User: What is the target, and where is the site?

Model: It is an AraC family transcriptional regulator from Rheinheimera, possibly a single domain of it. The site spans helices, strands and loops, mixing hydrophobic side chains with charged ones. All structures and binding effects here are computed, not measured.

User: The target sequence is: MNHQIYLSHGCAVLKSVSLHTDVHAHLAHQWTFSLDAKPFSLWLDEHWQQATEIFIPSQRPHQFAEQSGLFLTVLIDADCTVQYQTQLQHLLQRHIAGGSSSDLSGFLQALTALRQISDNRIRQVLALIETAQTESDCSANSLAGKVALSPGRFLHLFKAQTGVPLRKYLRWQKLLRVFRALAAPNPPAFTELALQAGFYDAAHLANEIRQSFGLALSDIVHNSQFFQDNLPQIR

The starting nanobody is: QVQLVESGGGLVQPRGSLRLSCAASGFTSRILSMSWYRQAPGKEREMVSTIINILGDTNYSDSVKGRFTISRDNAKNTVYLHMNSLKPEDTAVYYCNARAFSELPWGQGTQVTVSS

A model of the two together, with the target as the first chain:
């Protein structure tokens, strides 16, 4: 089993024994650490480099070379932190480890403080999207109507407040619905999983997984354990 | 100054037990994991065990599984390696290493010798 994947609201933490991906990009911010003191090789900012820790901002293309070891990856949803990347980096670099089990909880609470959506209408929309069961609940027209805006003004406001276009945010949310379903008891087959999450079909899901994570969906499913609600929720 | 100080090494008979300690001080960023490595004469340094602080998870090399236990005292910022059922092949210098956000220091090491 390569990955242990801990899902929470607004973030995921991955413990891995190997890294190897195609070139990919995803909406989440990523911080990856070597836990066995060996550098890993990655392609980032258009060149190969070695690191023992790396921060990869949202939507930045990257690739990990094939390597074994012990790795920790933190994925953080980018819905409110894009404009605060420097503060996020500083927060992640702070400081002497505490002596209690609340160290992860305190870290996640500090991440929540960085989520600053100032417009109440966009906060409402984000909550609606997070609780949606299908993509049909989240059309630009439907969401704009719920907050009494034209679709054009809504899309502009959404991007101004979150830093990402609605379509990219919704695509990311579909992927998160897939991973939550995989963490549930008795997950559905890939075809049903794709449709329930709002993808056109299983092939569409497989393509999005490869583009977002540089891995085949089947490899993730067969080589990963999923844990849900083991981390403090980020609101 | 970032420091890792190992202690608890020594001479022990086969099937004996020993507890190593590693005290961490001076870190300027959060420690994510702490690890034990060992290096026998003429061999490469190898990972023995790791504790991942933020998950509370532990990892062991195959050669020590079931015999060694890693634990951490967060209040003292100290990690322990409880070694049981020791074998002559466990003879090595044992090193502590910590992964923090911006630091990856090593201790100076402590000798463990299992006589036969």
């Amino acid at each position: 089993m390569n990955h242990q994947i801990y899902l929470s609201h607004g973030c995921a933490v991955l413990k891995s024994v190997s890294l190897h991906t195609d070139v990919h990009a995803h909406l989440a911010h990523q911080w990856t650490f070597s836990l066995d003191a060996k550098p890993f090789s990655l392609w980032l900012d258009e060149h190969w480099q070695q690191a023992t820790e790396i921060f990869i901002p949202s939507q930045r293309p990257h690739q990990f070379a094939e390597q074994s070891g012990l790795f920790l990856t933190v994925l953080i949803d980018a819905d409110c932190t894009v404009q605060y990347q420097t503060q996020l980096q500083h927060l992640l670099q702070r400081h002497i480890a505490g002596g209690s089990s609340s160290d992860l909880s305190g870290f996640l609470q500090a991440l929540t403080a960085l989520r600053q959506i100032s417009d109440n209408r966009i906060r409402q929309v984000l909550a609606l999207i997070e609780t949606a069961q299908t993509e049909s609940d989240c059309s630009a027209n439907s969401l704009a109507g719920k907050v009494a805006l034209s679709p054009g003004r809504f899309l502009h406001l959404f991007k101004a407040q979150t830093g990402v276009p609605l379509r990219k945010y919704l695509r990311w949310q579909k992927l998160l619905r897939v991973f939550r379903a995989l963490a549930a008891p008795n997950p559905p087959a890939f075809t049903e999983l794709a449709l329930q999450a709002g993808f056109y079909d299983a092939a569409h899901l497989a393509n999005e997984i490869r583009q977002s994570f540089g891995l085949a969906l089947s490899d993730i499913v067969h080589n990963s354990q999923f844990f849900q609600d083991n981390l403090p929720q980020i609101r | 100054q970032v420091q890792l100080v190992e202690s608890g090494g020594g001479l022990v008979q086969p099937r004996g037990s020993l507890r190593l300690s590693c005290a961490a001080s001076g870190f300027t960023s959060r420690i994510l994991s702490m690890s034990w490595y060992r290096q026998a004469p003429g061999k490469e340094r190898e990972m023995v065990s790791t504790i991942i602080n933020i998950l509370g998870d532990t990892n062991y090399s195959d050669s020590v599984k079931g015999r060694f236990t890693i634990s951490r005292d967060n209040a003292k910022n100290t990690v322990y390696l409880h070694m049981n059922s020791l074998k002559p092949e466990d003879t090595a210098v044992y090193y502590c290493n910590a992964r923090a956000f911006s630091e990856l220091p090593w201790g100076q090491g402590t000798q463990v010798t299992v006589s036969s």

Numbering runs sequentially along each chain. Summarise the binding consequence of the first step, S29D with R30N in CDR1.

Model: Predicted binding is essentially unaltered, so the start remains the incumbent, the best design so far. Binder S29 grazes target H95 and I96, while D29 has no lasting contact. Binder R30 hydrogen-bonds to the target's D103 backbone, while N30 bonds to the L92 and Q93 backbones. The pose shifts and binder I54 and L55 gain packing, without net benefit.

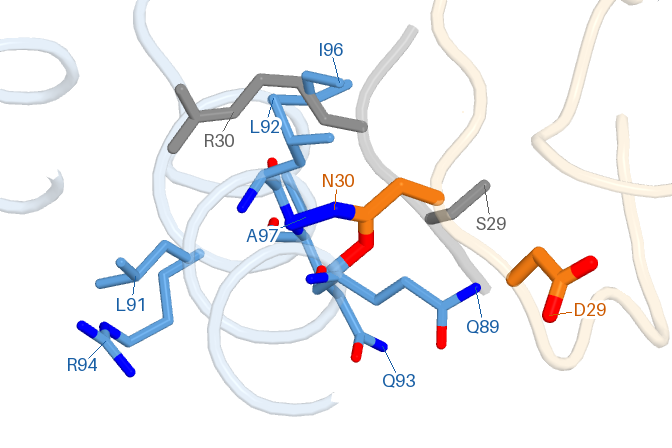
S29D and R30N near target L92, Q93 and I96, with old side chains gray, new ones orange and target residues blue. The close-ups each come from a single predicted structure, whose polar contacts are dashed; some don't hold up in repeat predictions, and the text doesn't count them.

User: Is binding better after S29F with D57S, or not?

Model: It is predicted to be far worse, with no reliable pose. Binder D57 in CDR2 forms a salt bridge with target K15, which serine cannot keep, and F29 adds bulk near target H95 and I96. Either replacement could be responsible.

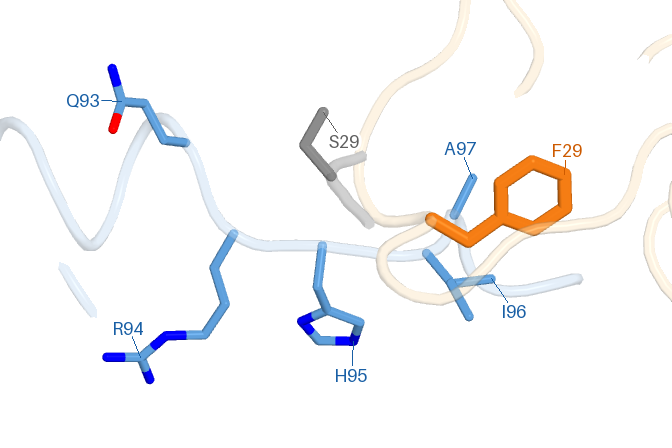
S29F laid onto the earlier pose, near target H95 and I96.

User: Does S33R weaken or strengthen binding?

Model: It greatly weakens predicted binding. Binder S33 in CDR1 rests against target L35. The variant cannot be placed with confidence, but a long, charged arginine probably fits poorly against that leucine.

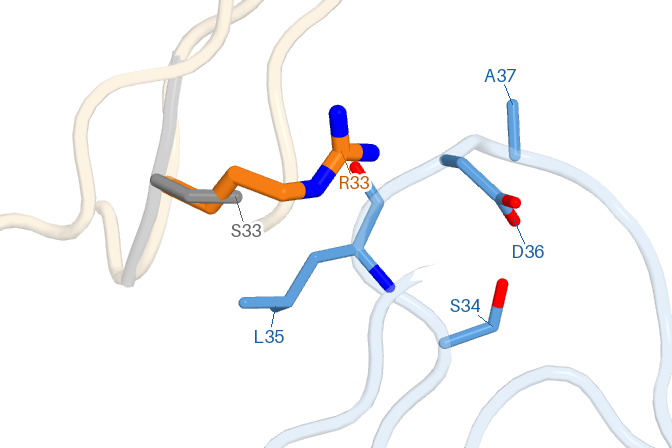
S33R laid onto the earlier pose, near target S34, L35 and D36.

User: Up, down or flat: how does R30N alone affect binding?

Model: Flat, in the prediction, so it is not kept. The binder's hydrogen bond moves from the backbone of target D103 to that of G98, apparently an even trade.

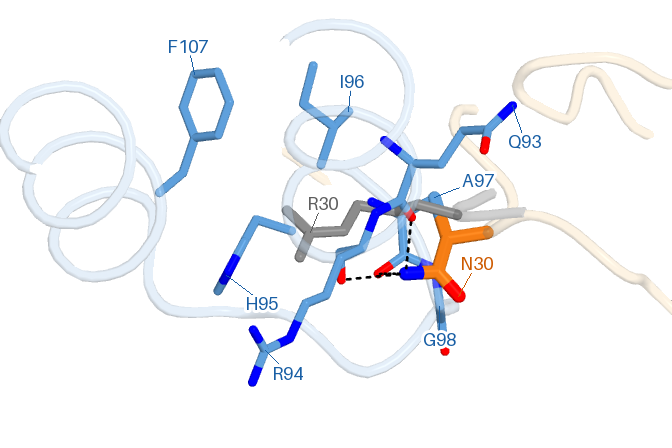
R30N near target I96, A97 and G98.

User: True or false: I54V with L104E would outperform the incumbent.

Model: False, it is expected to underperform badly, and no dependable pose emerges. Binder I54 in CDR2 lies against target L72 and L104, while the binder's own L104 in CDR3 meets target A37 and T52. Shortening one hydrophobic side chain and charging the other could each cost packing.

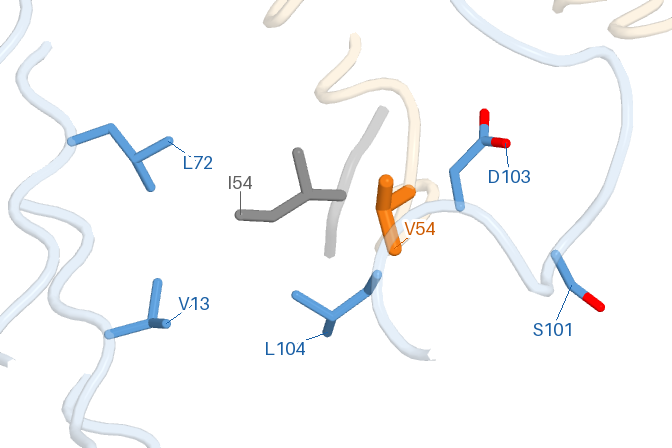
I54V laid onto the earlier pose, near target L72 and L104.

User: Is L55F with F101N worse at binding than the incumbent?

Model: Yes, far worse as modelled, with the pose unresolved. Binder L55 touches target Y6, and binder F101 in CDR3 sits among target W31, F33 and L92. Polar asparagine seems ill suited to that patch, though the larger ring at 55 may also hurt.

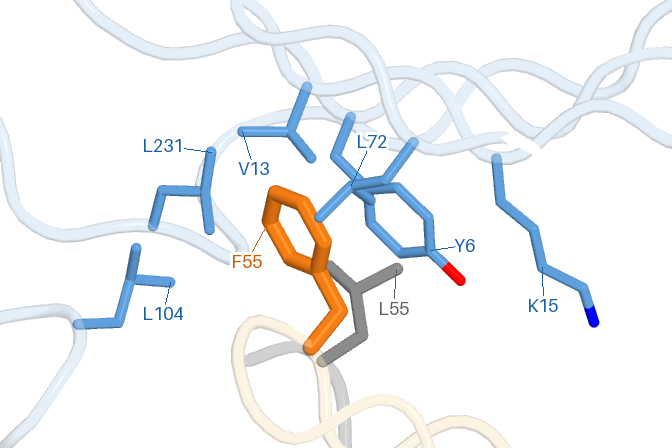
L55F laid onto the earlier pose, near target Y6, V13 and L104.

User: Summarise the binding consequence of A100G with S102G.

Model: Predicted binding is enhanced, and this becomes the incumbent. Neither original CDR3 residue holds a steady contact. Both glycines brush target E53, and G100 also grazes target F33. The pose shifts, parting binder R99 from target F33 and binder L104 from target T52. These contacts don't explain the gain, though glycine's flexibility may help the loop settle.

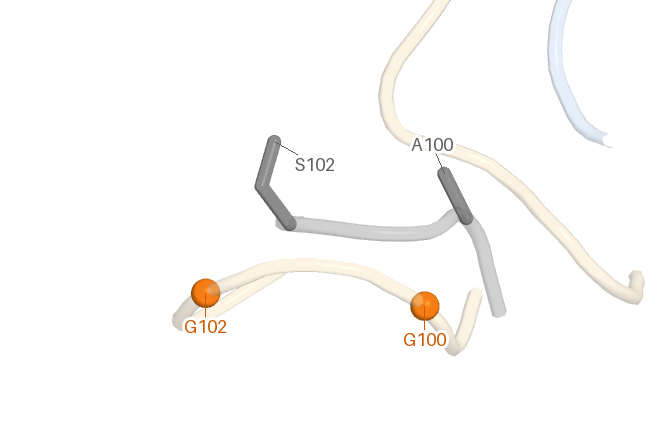
A100G and S102G, with no target residue close enough to draw.

User: Is binding better after L32Q with D57V, or not?

Model: No, it is computed to be much worse, without a trustworthy pose. Glutamine brings polarity to where binder L32 meets target F33, I96 and A97, and valine removes the charge that pairs with target K15. Their effects cannot be separated.

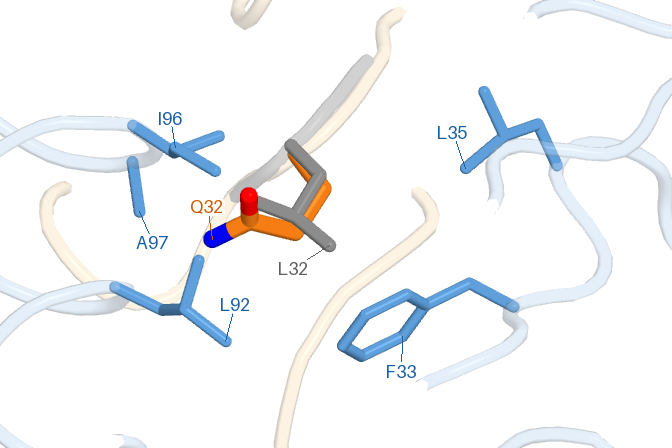
L32Q laid onto the earlier pose, near target F33, I96 and A97.

User: Does L32F with I54F weaken or strengthen binding?

Model: It sharply weakens modelled binding and leaves the placement uncertain. In the incumbent, binder L32 nestles against target F33, I96 and A97, and binder I54 against target L104 and F107. Both stay hydrophobic, so size or shape at one or both is the likely trouble.

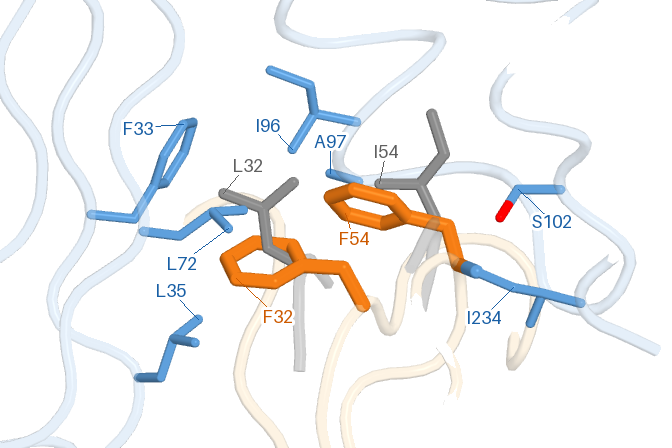
L32F and I54F near target F33, L35, L72 and I96.

User: Up, down or flat for S33Y?

Model: Far down, by prediction, with no convincing pose. Tyrosine, like arginine earlier, is much larger than serine, which suggests that there is little room beside target L35.

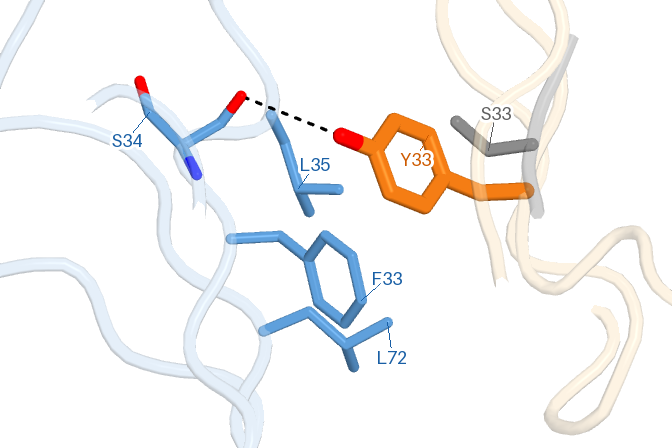
S33Y near target F33, L35 and L72.

User: True or false: I52T with F101L would outperform the incumbent.

Model: False, it is predicted to fall far short, and its pose is unreliable. Binder I52 contacts target K15 and L35, while binder F101 contacts target W31, F33, Q89, L92 and Q93. Both replacements reduce hydrophobic surface, and either might loosen the fit.

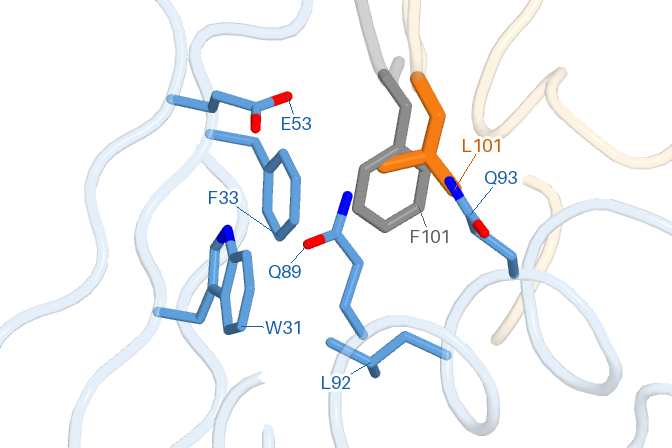
F101L laid onto the earlier pose, near target W31, F33 and L92.

User: Is R30S with T58K worse at binding than the incumbent?

Model: No, it is predicted to be better, and both replacements carry forward. By now binder R30 only skims target A97, whereas S30 hydrogen-bonds to the target's Q93 and A97 backbones and leans on I96. Binder F101 also gains contact with target I96. Binder T58 grazes target K15, while K58 has no steady partner. The contacts point toward serine, but neither replacement is tested alone.

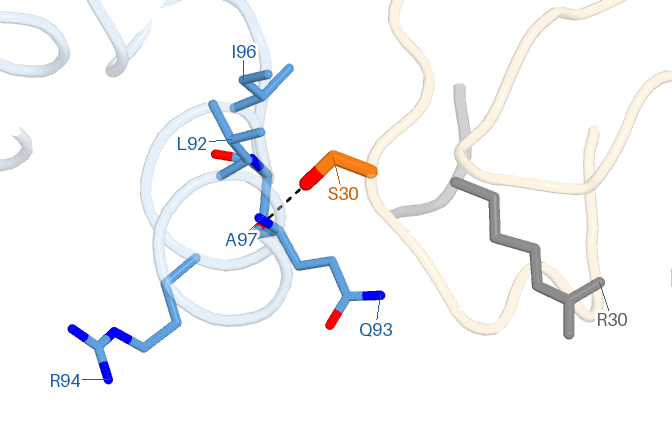
R30S near target Q93, I96 and A97.

User: Summarise the binding consequence of R99K.

Model: Predicted binding is greatly reduced, with no credible pose. Binder R99 in CDR3 forms a salt bridge with target E53, hydrogen-bonds to the target's S34 and T52 backbones and T52 side chain, and lies along L35. Lysine keeps the charge, so arginine's reach and branched, hydrogen-bonding tip appear to matter.

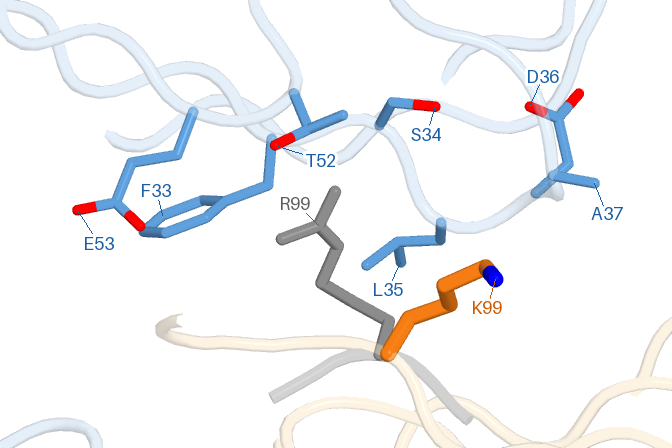
R99K near target S34, L35, T52 and E53.

User: Is binding better after G56D, or not?

Model: Better, yes, as computed, making this the incumbent. Binder G56 in CDR2 has no persistent contact, D56 just reaches target S102, and binder S29 loses its packing against target Q93. The contacts leave this gain unexplained.

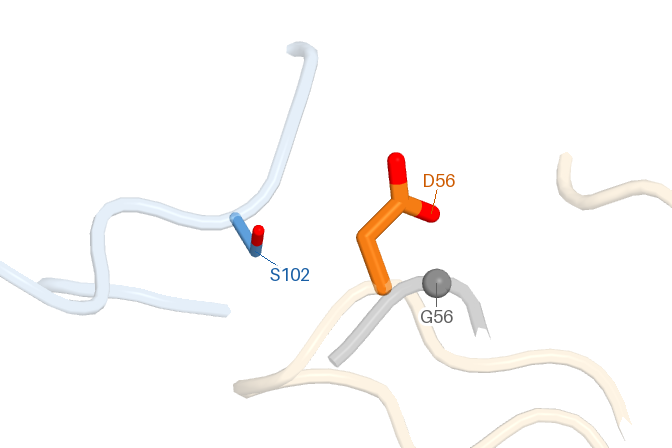
G56D near target S102.

User: Does S30M with R99Y weaken or strengthen binding?

Model: It weakens predicted binding severely, so the incumbent stands. Binder M30 still touches target L92 and Q93 but lacks serine's hydrogen bonds, which in the incumbent go to the Q89 and Q93 backbones. Binder Y99 keeps a bond to the target's T52 backbone but loses the E53 salt bridge and the bonds to S34 and the T52 side chain. Binder Y37, L104 and W106 also lose packing. The missing polar contacts plausibly matter, though each replacement's share is unknown.

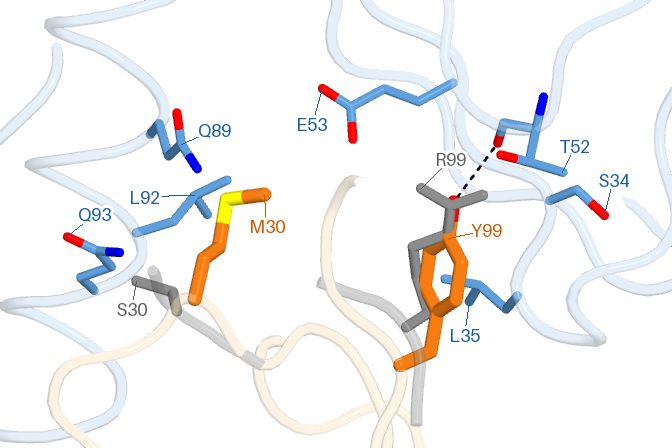
S30M and R99Y near target S34, T52, E53, Q89 and Q93.

User: Which design is best overall?

Model: The one carrying R30S, G56D, T58K, A100G and S102G. It is predicted to bind far better than the start, with moderate confidence in its interface.

Its sequence is: QVQLVESGGGLVQPRGSLRLSCAASGFTSSILSMSWYRQAPGKEREMVSTIINILDDKNYSDSVKGRFTISRDNAKNTVYLHMNSLKPEDTAVYYCNARGFGELPWGQGTQVTVSS

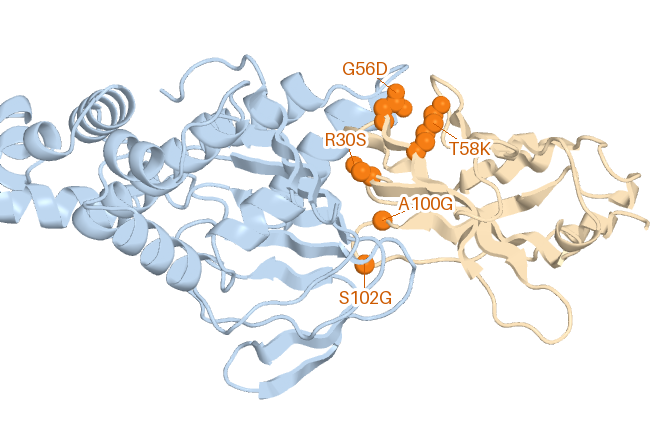
The final complex, with the target pale blue, the binder pale orange and side chains that differ from the start as orange spheres.

User: What does this target want from a binder?

Model: The predictions favor closely fitted hydrophobic side chains. Binder L32 and F101 cover target F33 and L92, binder I52 meets target L35, L70 and L72, and binder I54 and L55 gather around target L104. Binder L104 and the framework's Y37 and W106 rest on the target's D36–A37 loop.

Among polar contacts, they favor arginine at binder 99 for target E53 and nearby backbone, and probably aspartate at 57 for target K15. They also favor a small serine at binder 33, aspartate at 56, and two pairs whose members are not separated: glycines at 100 and 102, and backbone-bonding serine at 30 with lysine at 58.

They disfavor bulk at binder 33 and even lysine at 99. More tentatively, since the evidence comes from paired replacements, they disfavor removing the charge at 57, resizing the hydrophobic contact residues or making them polar.